# Mutating a nanobody against a Lentzea lipocalin-like protein

The target is a lipocalin-like domain-containing protein from Lentzea.

Target sequence: MEIAGQWRVRVGRPGGETESELDFAEDGTATLVKGGRGSGTWTATGAGTFSYRITEEMTDPAGTVEINQDAVLNGDAFVSSGITTVRLADGSTIREAHVRITALRRT

Starting nanobody, numbered sequentially along the chain: EVQLVESGGGLVQPGGSLTLSCAASGFTVGNMKVAWYRQAPGKKRELVAFISRLGILAYMDSVKGRFTISRDNAKNSVYLQMNSLRAEDTAVYYCAAQNGKKKYSSWGQGTLVTVSS

A model of the two together, with the target as the first chain:
């Protein structure tokens, strides 16, 4: 039951396909590997469960997307859900939304 | 050469629909943040919607429920489906893409959407 490693992730929604890659390091750091800057942490929370948080920095608009997820590991896959918050640099918060993610282990 | 080109604008009546396209060439848009902006005459450019690098969708309140952003990686394109159009949606629409420090945009062209009875 190993959480650390590289994961191909997909945000589950109708009408679109987005594939990204997360790296969960053994020291508890999490990174969004493809397409620039996104970093955070992960923590085991029980037998076969963990949580993770990723903050994605943006320009145009300037701001952040913060993803907080509770995950259930099943072999070489996990599913997770949690609240995502989009904050703009002008101090506004656009949205908190419940987001589901599915993942497959890479390699 | 790197390009990001919008298309799909036109004249429609209130309540109508249009699909805008944002096609990328010279780079892959699939894992980039892509945002749609619009600028009405005499107004500042405003954010409409975006898809984050991880795939998180966000919409401004004025368009939520009427507009849908999507991505087609096989065509290296992002779309904005606009339904239930109103006169206030009249504007030139622009897309912009970014990953980290790299930015691509079409500021200066765009695609005109006119909603008029």
């Amino acid at each position: 039951m190993e959480i650390a490693g590289q994961w191909r992730v997909r945000v589950g929604r109708p009408g679109g396909e987005t594939e990204s890659e997360l790296d969960f390091a053994e020291d508890g750091t999490a990174t969004l590997v493809k397409g620039g800057r996104g970093s955070g942490t992960w923590t085991a929370t029980g037998a076969g469960t963990f949580s993770y948080r990723i903050t994605e920095e943006m320009t145009d608009p300037a701001g952040t997307v913060e993803i907080n997820q509770d995950a259930v590991l099943n072999g070489d896959a996990f599913v997770s859900s949690g609240i995502t918050t989009v904050r703009l640099a002008d101090g506004s918060t656009i949205r908190e939304a419940h987001v589901r993610i599915t993942a497959l282990r890479r390699t | 050469e790197v390009q990001l080109v919008e298309s799909g604008g036109g004249l429609v009546q209130p309540g109508g629909s249009l699909t805008l396209s944002c096609a990328a060439s010279g780079f892959t848009v699939g894992n980039m943040k892509v945002a749609w902006y619009r600028q009405a005459p005499g107004k500042k450019r405003e954010l409409v919607a975006f898809i984050s690098r991880l795939g998180i969708l966000a919409y401004m309140d004025s368009v939520k429920g009427r507009f849908t952003i999507s991505r087609d990686n096989a065509k290296n394109s992002v779309y904005l489906q606009m339904n239930s159009l109103r006169a206030e949606d009249t504007a030139v629409y622009y897309c912009a893409a970014q990953n980290g420090k790299k930015k691509y945009s079409s500021w200066g062209q765009g695609t005109l959407v006119t909603v008029s009875s």

All structures and binding changes described here are computed predictions, not experimental observations.

## CDR2 and the CDR3 flank

Trial 1 makes R53→L + L54→R + I56→L in the binder's CDR2. In the starting design, our first reference, R53 lies against target L32 and G35 to R37 and hydrogen-bonds to the backbone there. L54 touches target I67, and I56 touches target V65, I67, T84 and V99. The predicted effect is strongly negative, and no reliable bound structure emerges. A charge facing hydrophobic I67 is a plausible cause, though the mutations are not tested separately.

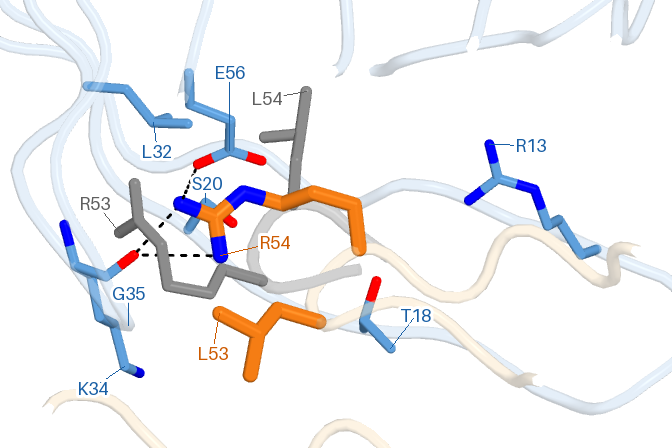
L54→R and R53→L near target L32, G35 and E56, with old side chains gray, new ones orange and target residues blue. Each close-up shows one of several predicted models, with close polar atoms joined by dashes; some don't hold up in repeat predictions, and the text doesn't count them.

Trial 2 makes S105→T, at a CDR3 position with no lasting target contact. Predicted affinity falls. The threonine makes no steady contact either, while binder Y37 gains packing against target P61. These contacts do not explain the loss.

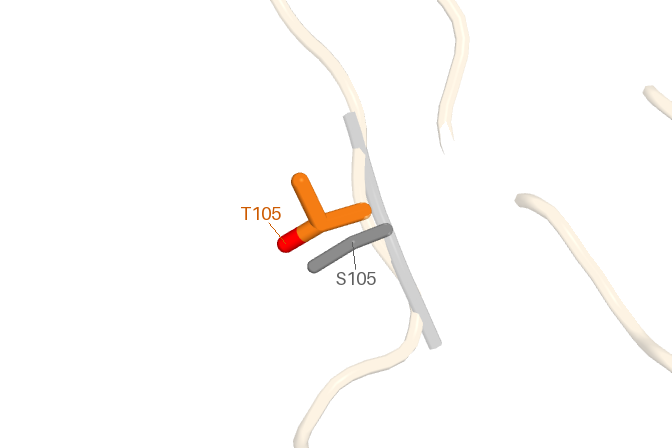
S105→T, with no target residue close enough to be drawn.

Trial 3 combines G55→Y + I56→M + Q98→S. G55 only grazes target V11 and T18, I56 sits on the patch around target V65 and I67, and Q98 hydrogen-bonds to target T59. The result is a large predicted loss. The model cannot place this variant confidently. Extra bulk at neighbouring CDR2 positions may crowd the interface, or the loop may need glycine's backbone freedom.

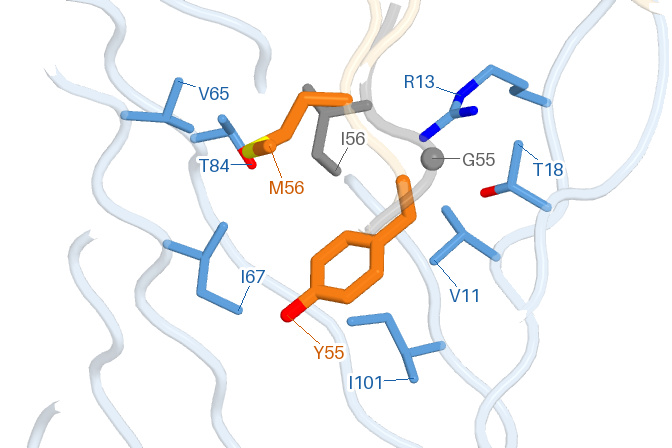
I56→M and G55→Y beside target V11, T18, V65 and I67.

Trial 4 makes R53→T alone, removing the arginine that hydrogen-bonds to the backbone of target K34, G35 and R37. This is predicted to strengthen binding, and the variant becomes the reference. T53 rests on target G35 and G36, keeps the backbone hydrogen bond to target E56 and adds one from its side chain. Elsewhere, binder K33 gains packing with target P61, and binder M60 with target L88. Perhaps fitting a long, charged side chain here costs more than its hydrogen bonds return.

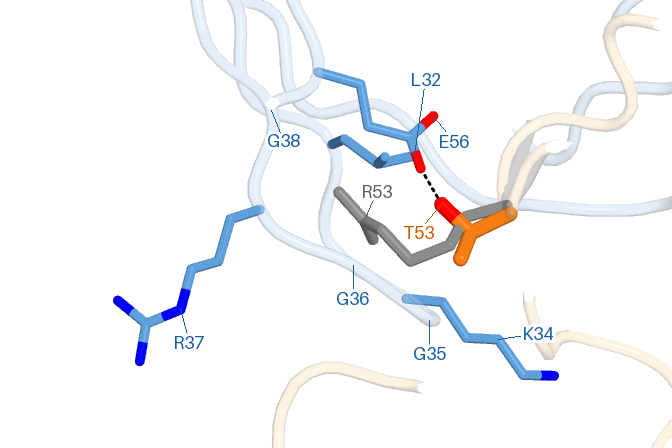
R53→T with target L32, K34 to G38, and E56.

Trial 5 tries I56→H + L57→W. In the reference, I56 contacts target V11, V65, I67 and T84, and L57 leans on target R13. By the model, this variant is far less likely to bind. It has no dependable pose to inspect, but a polar ring may suit the largely hydrophobic patch poorly, and tryptophan may be too large next door.

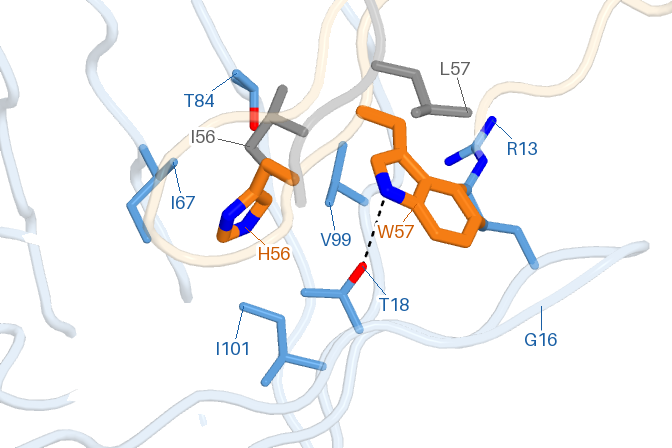
I56→H and L57→W near target R13, I67, T84 and V99.

Trial 6 makes T53→P + L54→F + Q98→I. T53 bonds to target E56 through both backbone and side chain, L54 touches target I67, and Q98 bonds to target T59 and D60. Predicted affinity falls sharply, and the binding geometry becomes uncertain. Proline has neither a backbone NH nor a hydroxyl, so it could disrupt the bonds to E56, although the other mutations may contribute.

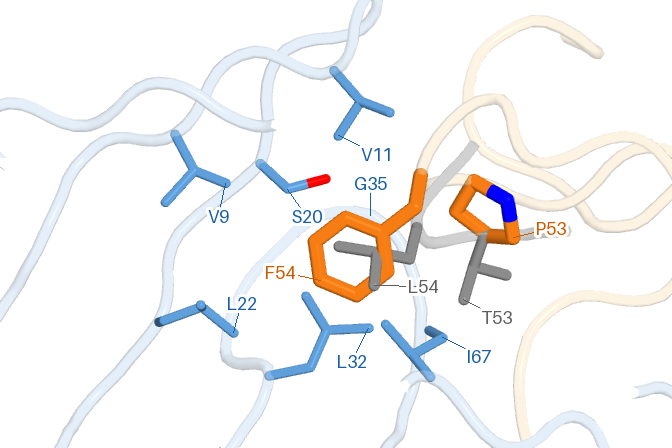
L54→F and T53→P among target V11, L22, L32, G35 and I67.

## CDR1 and the CDR2 turn

Trial 7 pairs G30→S + I56→G. G30, in CDR1, just brushes target T18, whereas I56 covers target V11, V65, I67 and T84. The predicted effect is positive, so both mutations join T53 in the reference. S30 packs against target E19 and hydrogen-bonds to it, including a backbone-to-backbone bond. G56 gives up most of the old packing, but binder F50, I51 and T53 now reach target L88, R13 and L32, respectively. The gain could come from the new CDR1 attachment, from glycine letting CDR2 settle differently, or from both.

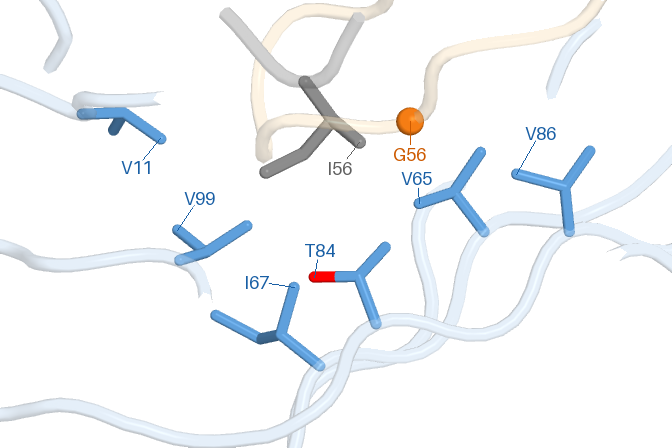
I56→G with target V11, V65, I67, T84, V86 and V99.

Trial 8 makes S52→G + L57→F + A58→L. S52 hydrogen-bonds to target E56, L57 now lies against target E96, and A58 skims target V86 and I94. The combination is predicted to weaken binding greatly. F57 contacts target R13 and L58 contacts target I94, but G52 loses the bond to E56. Binder F50 also leaves target L88, and binder K33 loses its bond to target D60. The added hydrophobic surface apparently cannot make up for these losses.

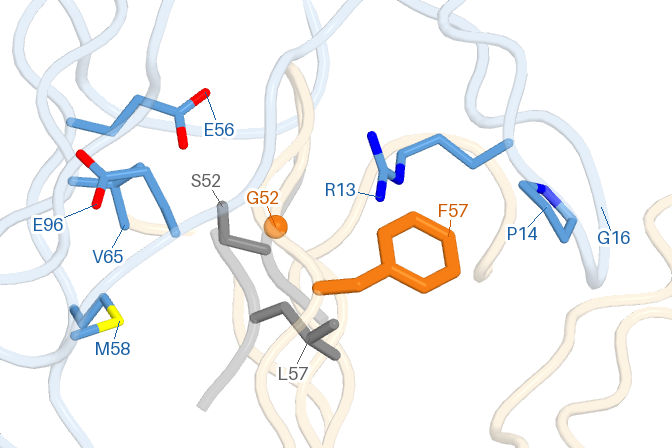
L57→F and S52→G near target R13, E56, M58 and E96.

Trial 9 tests L54→K alone. The leucine nestles among target L32, I54, E56 and I67, with its backbone bonded to E56. The predicted loss is large, and the model finds no convincing complex. Lysine probably pays heavily for burying its charge in a mostly hydrophobic pocket, even with a glutamate nearby. The same reasoning would fit the arginine at this position in trial 1.

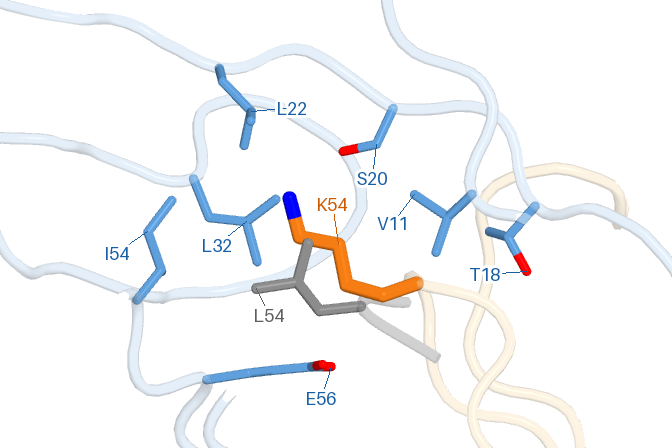
L54→K laid onto the reference's pose, with target L22, L32, I54 and E56.

Trial 10 combines T53→I + L54→R + G55→D. T53 contacts target L32, G35 and E56, L54 occupies the pocket just described, and G55 lightly touches target V11, R13, T84 and V99. The predicted effect is strongly negative, again without a trustworthy pose. Given trial 9, the charge at binder position 54 is the leading suspect, though aspartate beside the target's valines could add a penalty.

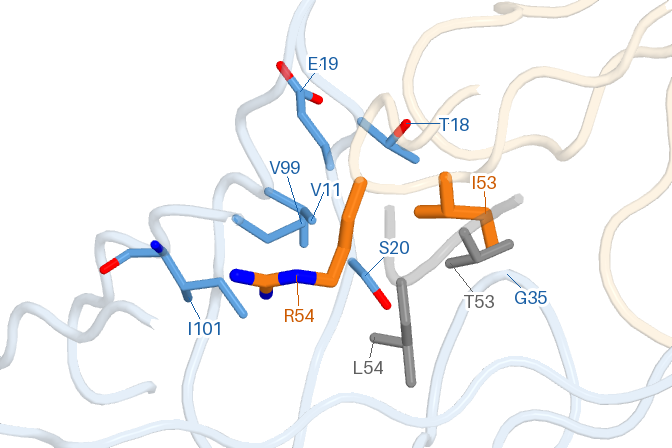
L54→R and T53→I laid onto the reference's pose, near target V11, T18, S20 and G35.

Trial 11 makes M32→H in CDR1, where the methionine has only marginal contact with target T18. Predicted affinity is essentially unchanged, and the reference keeps M32. Histidine is equally peripheral, which probably explains the indifference despite some shifting contacts elsewhere.

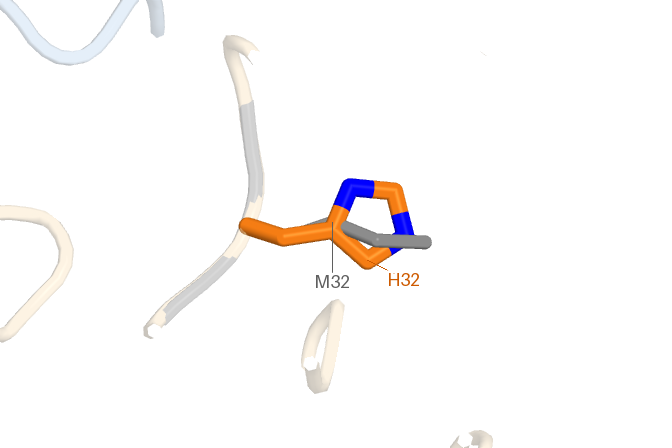
M32→H, with no target residue near enough to appear.

Trial 12 makes K33→N + I51→L + N99→D. K33 lies along target M58 and bonds to the backbone of target D60, I51 touches target R13, and N99 contacts target G35 and pairs with the backbone of G36. The variant is less likely to bind, by the model. L51 and D99 keep their packing, but the backbone bond to G36 disappears. N33 bonds to target E56 instead of reaching M58 and D60, while binder S52 loses its own bond to E56. That rearrangement may outweigh gains such as a salt bridge between binder D61 and target R95.

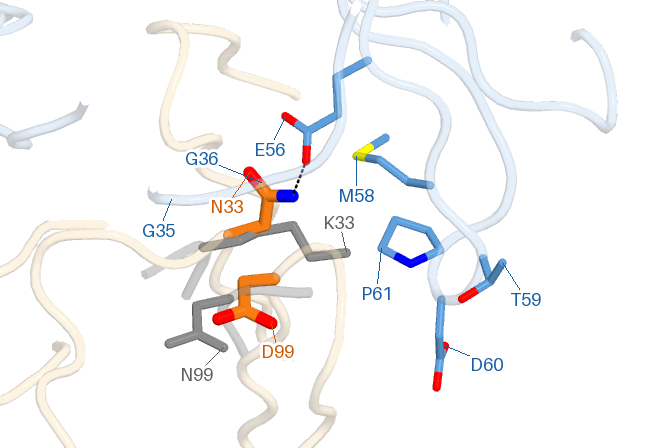
K33→N and N99→D with target G35, G36, E56, M58 and D60.

Trial 13 tries N31→F, replacing a residue that rests on target E19. The predicted effect is about neutral, so the reference stands. The ring spreads across target E19, S20 and K34, but binder S30 loses its side-chain bond to E19 and binder L57 leaves target E96. The gains and losses may simply cancel.

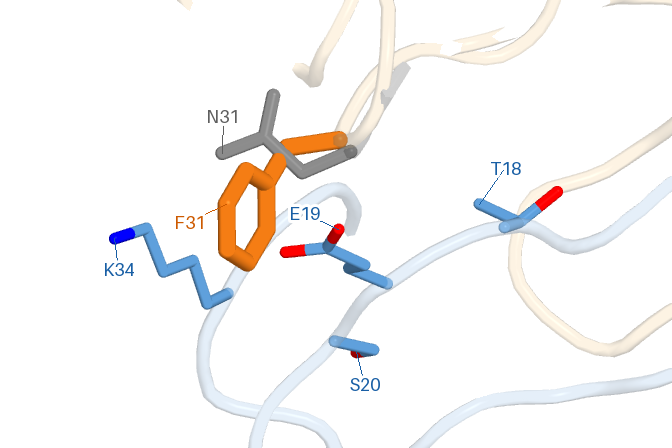
N31→F beside target T18, E19, S20 and K34.

## CDR3 and its neighbouring loops

Trial 14 pairs G55→F + Q98→R. G55 sits at the edge of contact with target V11, R13, T84 and V99, and Q98 bonds to the backbone of target D60. Predicted affinity falls steeply. No well-defined complex is obtained, so the cause is uncertain. Like trials 3 and 10, this one replaces G55, suggesting that the turn has little tolerance for a side chain there.

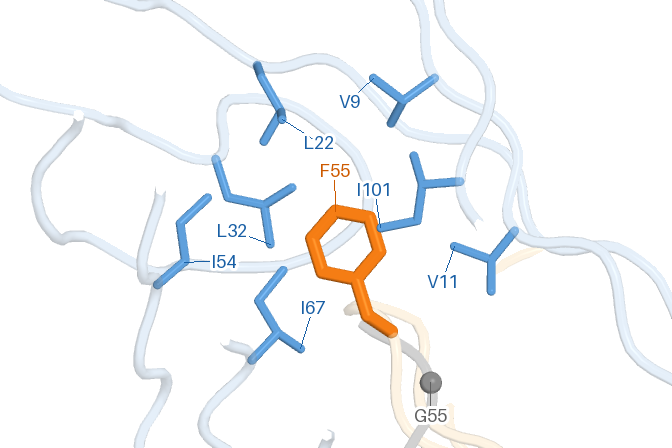
G55→F among target V9, V11, L22, L32, I54 and I67.

Trial 15 makes T53→L + G100→S + K103→G. T53 touches target L32 and bonds to target G35 and E56, G100 grazes target G36, and K103 forms a salt bridge with target D60. The outcome is a predicted gain, and all three mutations enter the reference. L53 packs against target T18 and G35 while keeping its backbone bond to E56. S100 makes a backbone-to-backbone bond with target G35, and the backbone of binder G55 now bonds to target R13. These contacts may more than repay the lost salt bridge. Leucine is evidently acceptable at 53, which points toward the other mutations as the trouble in trial 1.

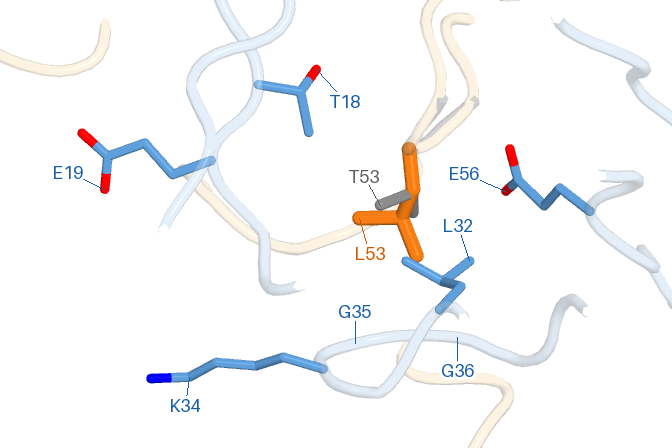
T53→L with target T18, L32, G35 and E56.

Trial 16 combines N31→S + L53→V + Q98→V. In this reference, N31 only skirts target T18, E19, K34 and G35, L53 rests on target T18 and G35, and Q98 hardly engages target G35, T59 or D60. Predicted affinity rises, and the mutations are kept. S31 bonds to the backbone of target E19 and touches target K34. V53 contacts target L32 and G35 and retains the backbone bond to E56. V98 stays peripheral, while binder K33 gains a bond to the backbone of target T59. A better fit at 31 and 53 is plausible, but no single mutation can be credited.

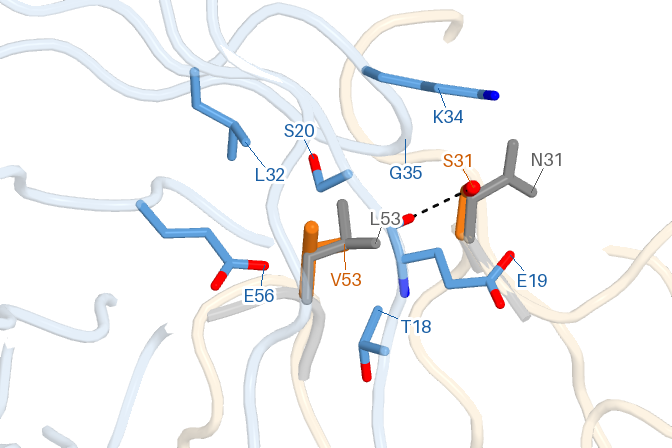
L53→V and N31→S near target E19, L32, K34, G35 and E56.

## The interface as a whole

The best design comes from trial 16 and is predicted to bind much more strongly than the starting nanobody. It carries G30→S + N31→S + R53→V + I56→G + Q98→V + G100→S + K103→G, and its interface is modelled with confidence.

Final sequence: EVQLVESGGGLVQPGGSLTLSCAASGFTVSSMKVAWYRQAPGKKRELVAFISVLGGLAYMDSVKGRFTISRDNAKNSVYLQMNSLRAEDTAVYYCAAVNSKKGYSSWGQGTLVTVSS

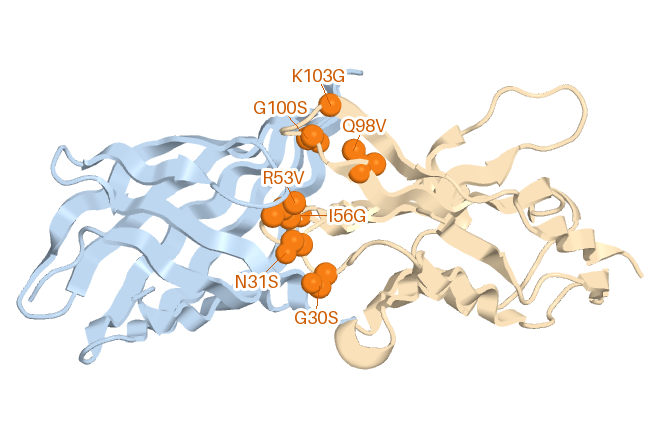
The whole final complex, with the target pale blue, the binder pale orange and side chains that differ from the start as orange spheres.

The predictions favor an interface centred on CDR2. Binder L54 fills the pocket formed by target L32, I54 and I67, while the S52 side chain and the backbone of binder residues 53 and 54 hold target E56. Binder F50 supplies an aromatic surface for target M58, P61, V86 and L88. Uncharged threonine, leucine and valine at binder position 53 all appear in improved designs, and the best design has glycine at both 55 and 56.

Around this centre, the predictions favor hydrogen bonds to the target's backbone. Small polar residues at binder positions 30 and 31 engage target E19, and the long binder K33 reaches the target's T59 to P61 loop. CDR3 lies along target G35 to R37 and can do without its salt bridge. The framework also contributes, with Y37 and L47 at target D60 and P61, and S70, R71 and N73 along target G15 to T18, though none of these binder positions is varied.

The clearest thing to avoid, by the model, is a positive charge at binder position 54. Replacing S52, G55 or K33, putting proline at 53, or adding aromatic bulk at 56 and 57 also accompanies predicted losses, but those warnings rest on combined mutations and are less certain.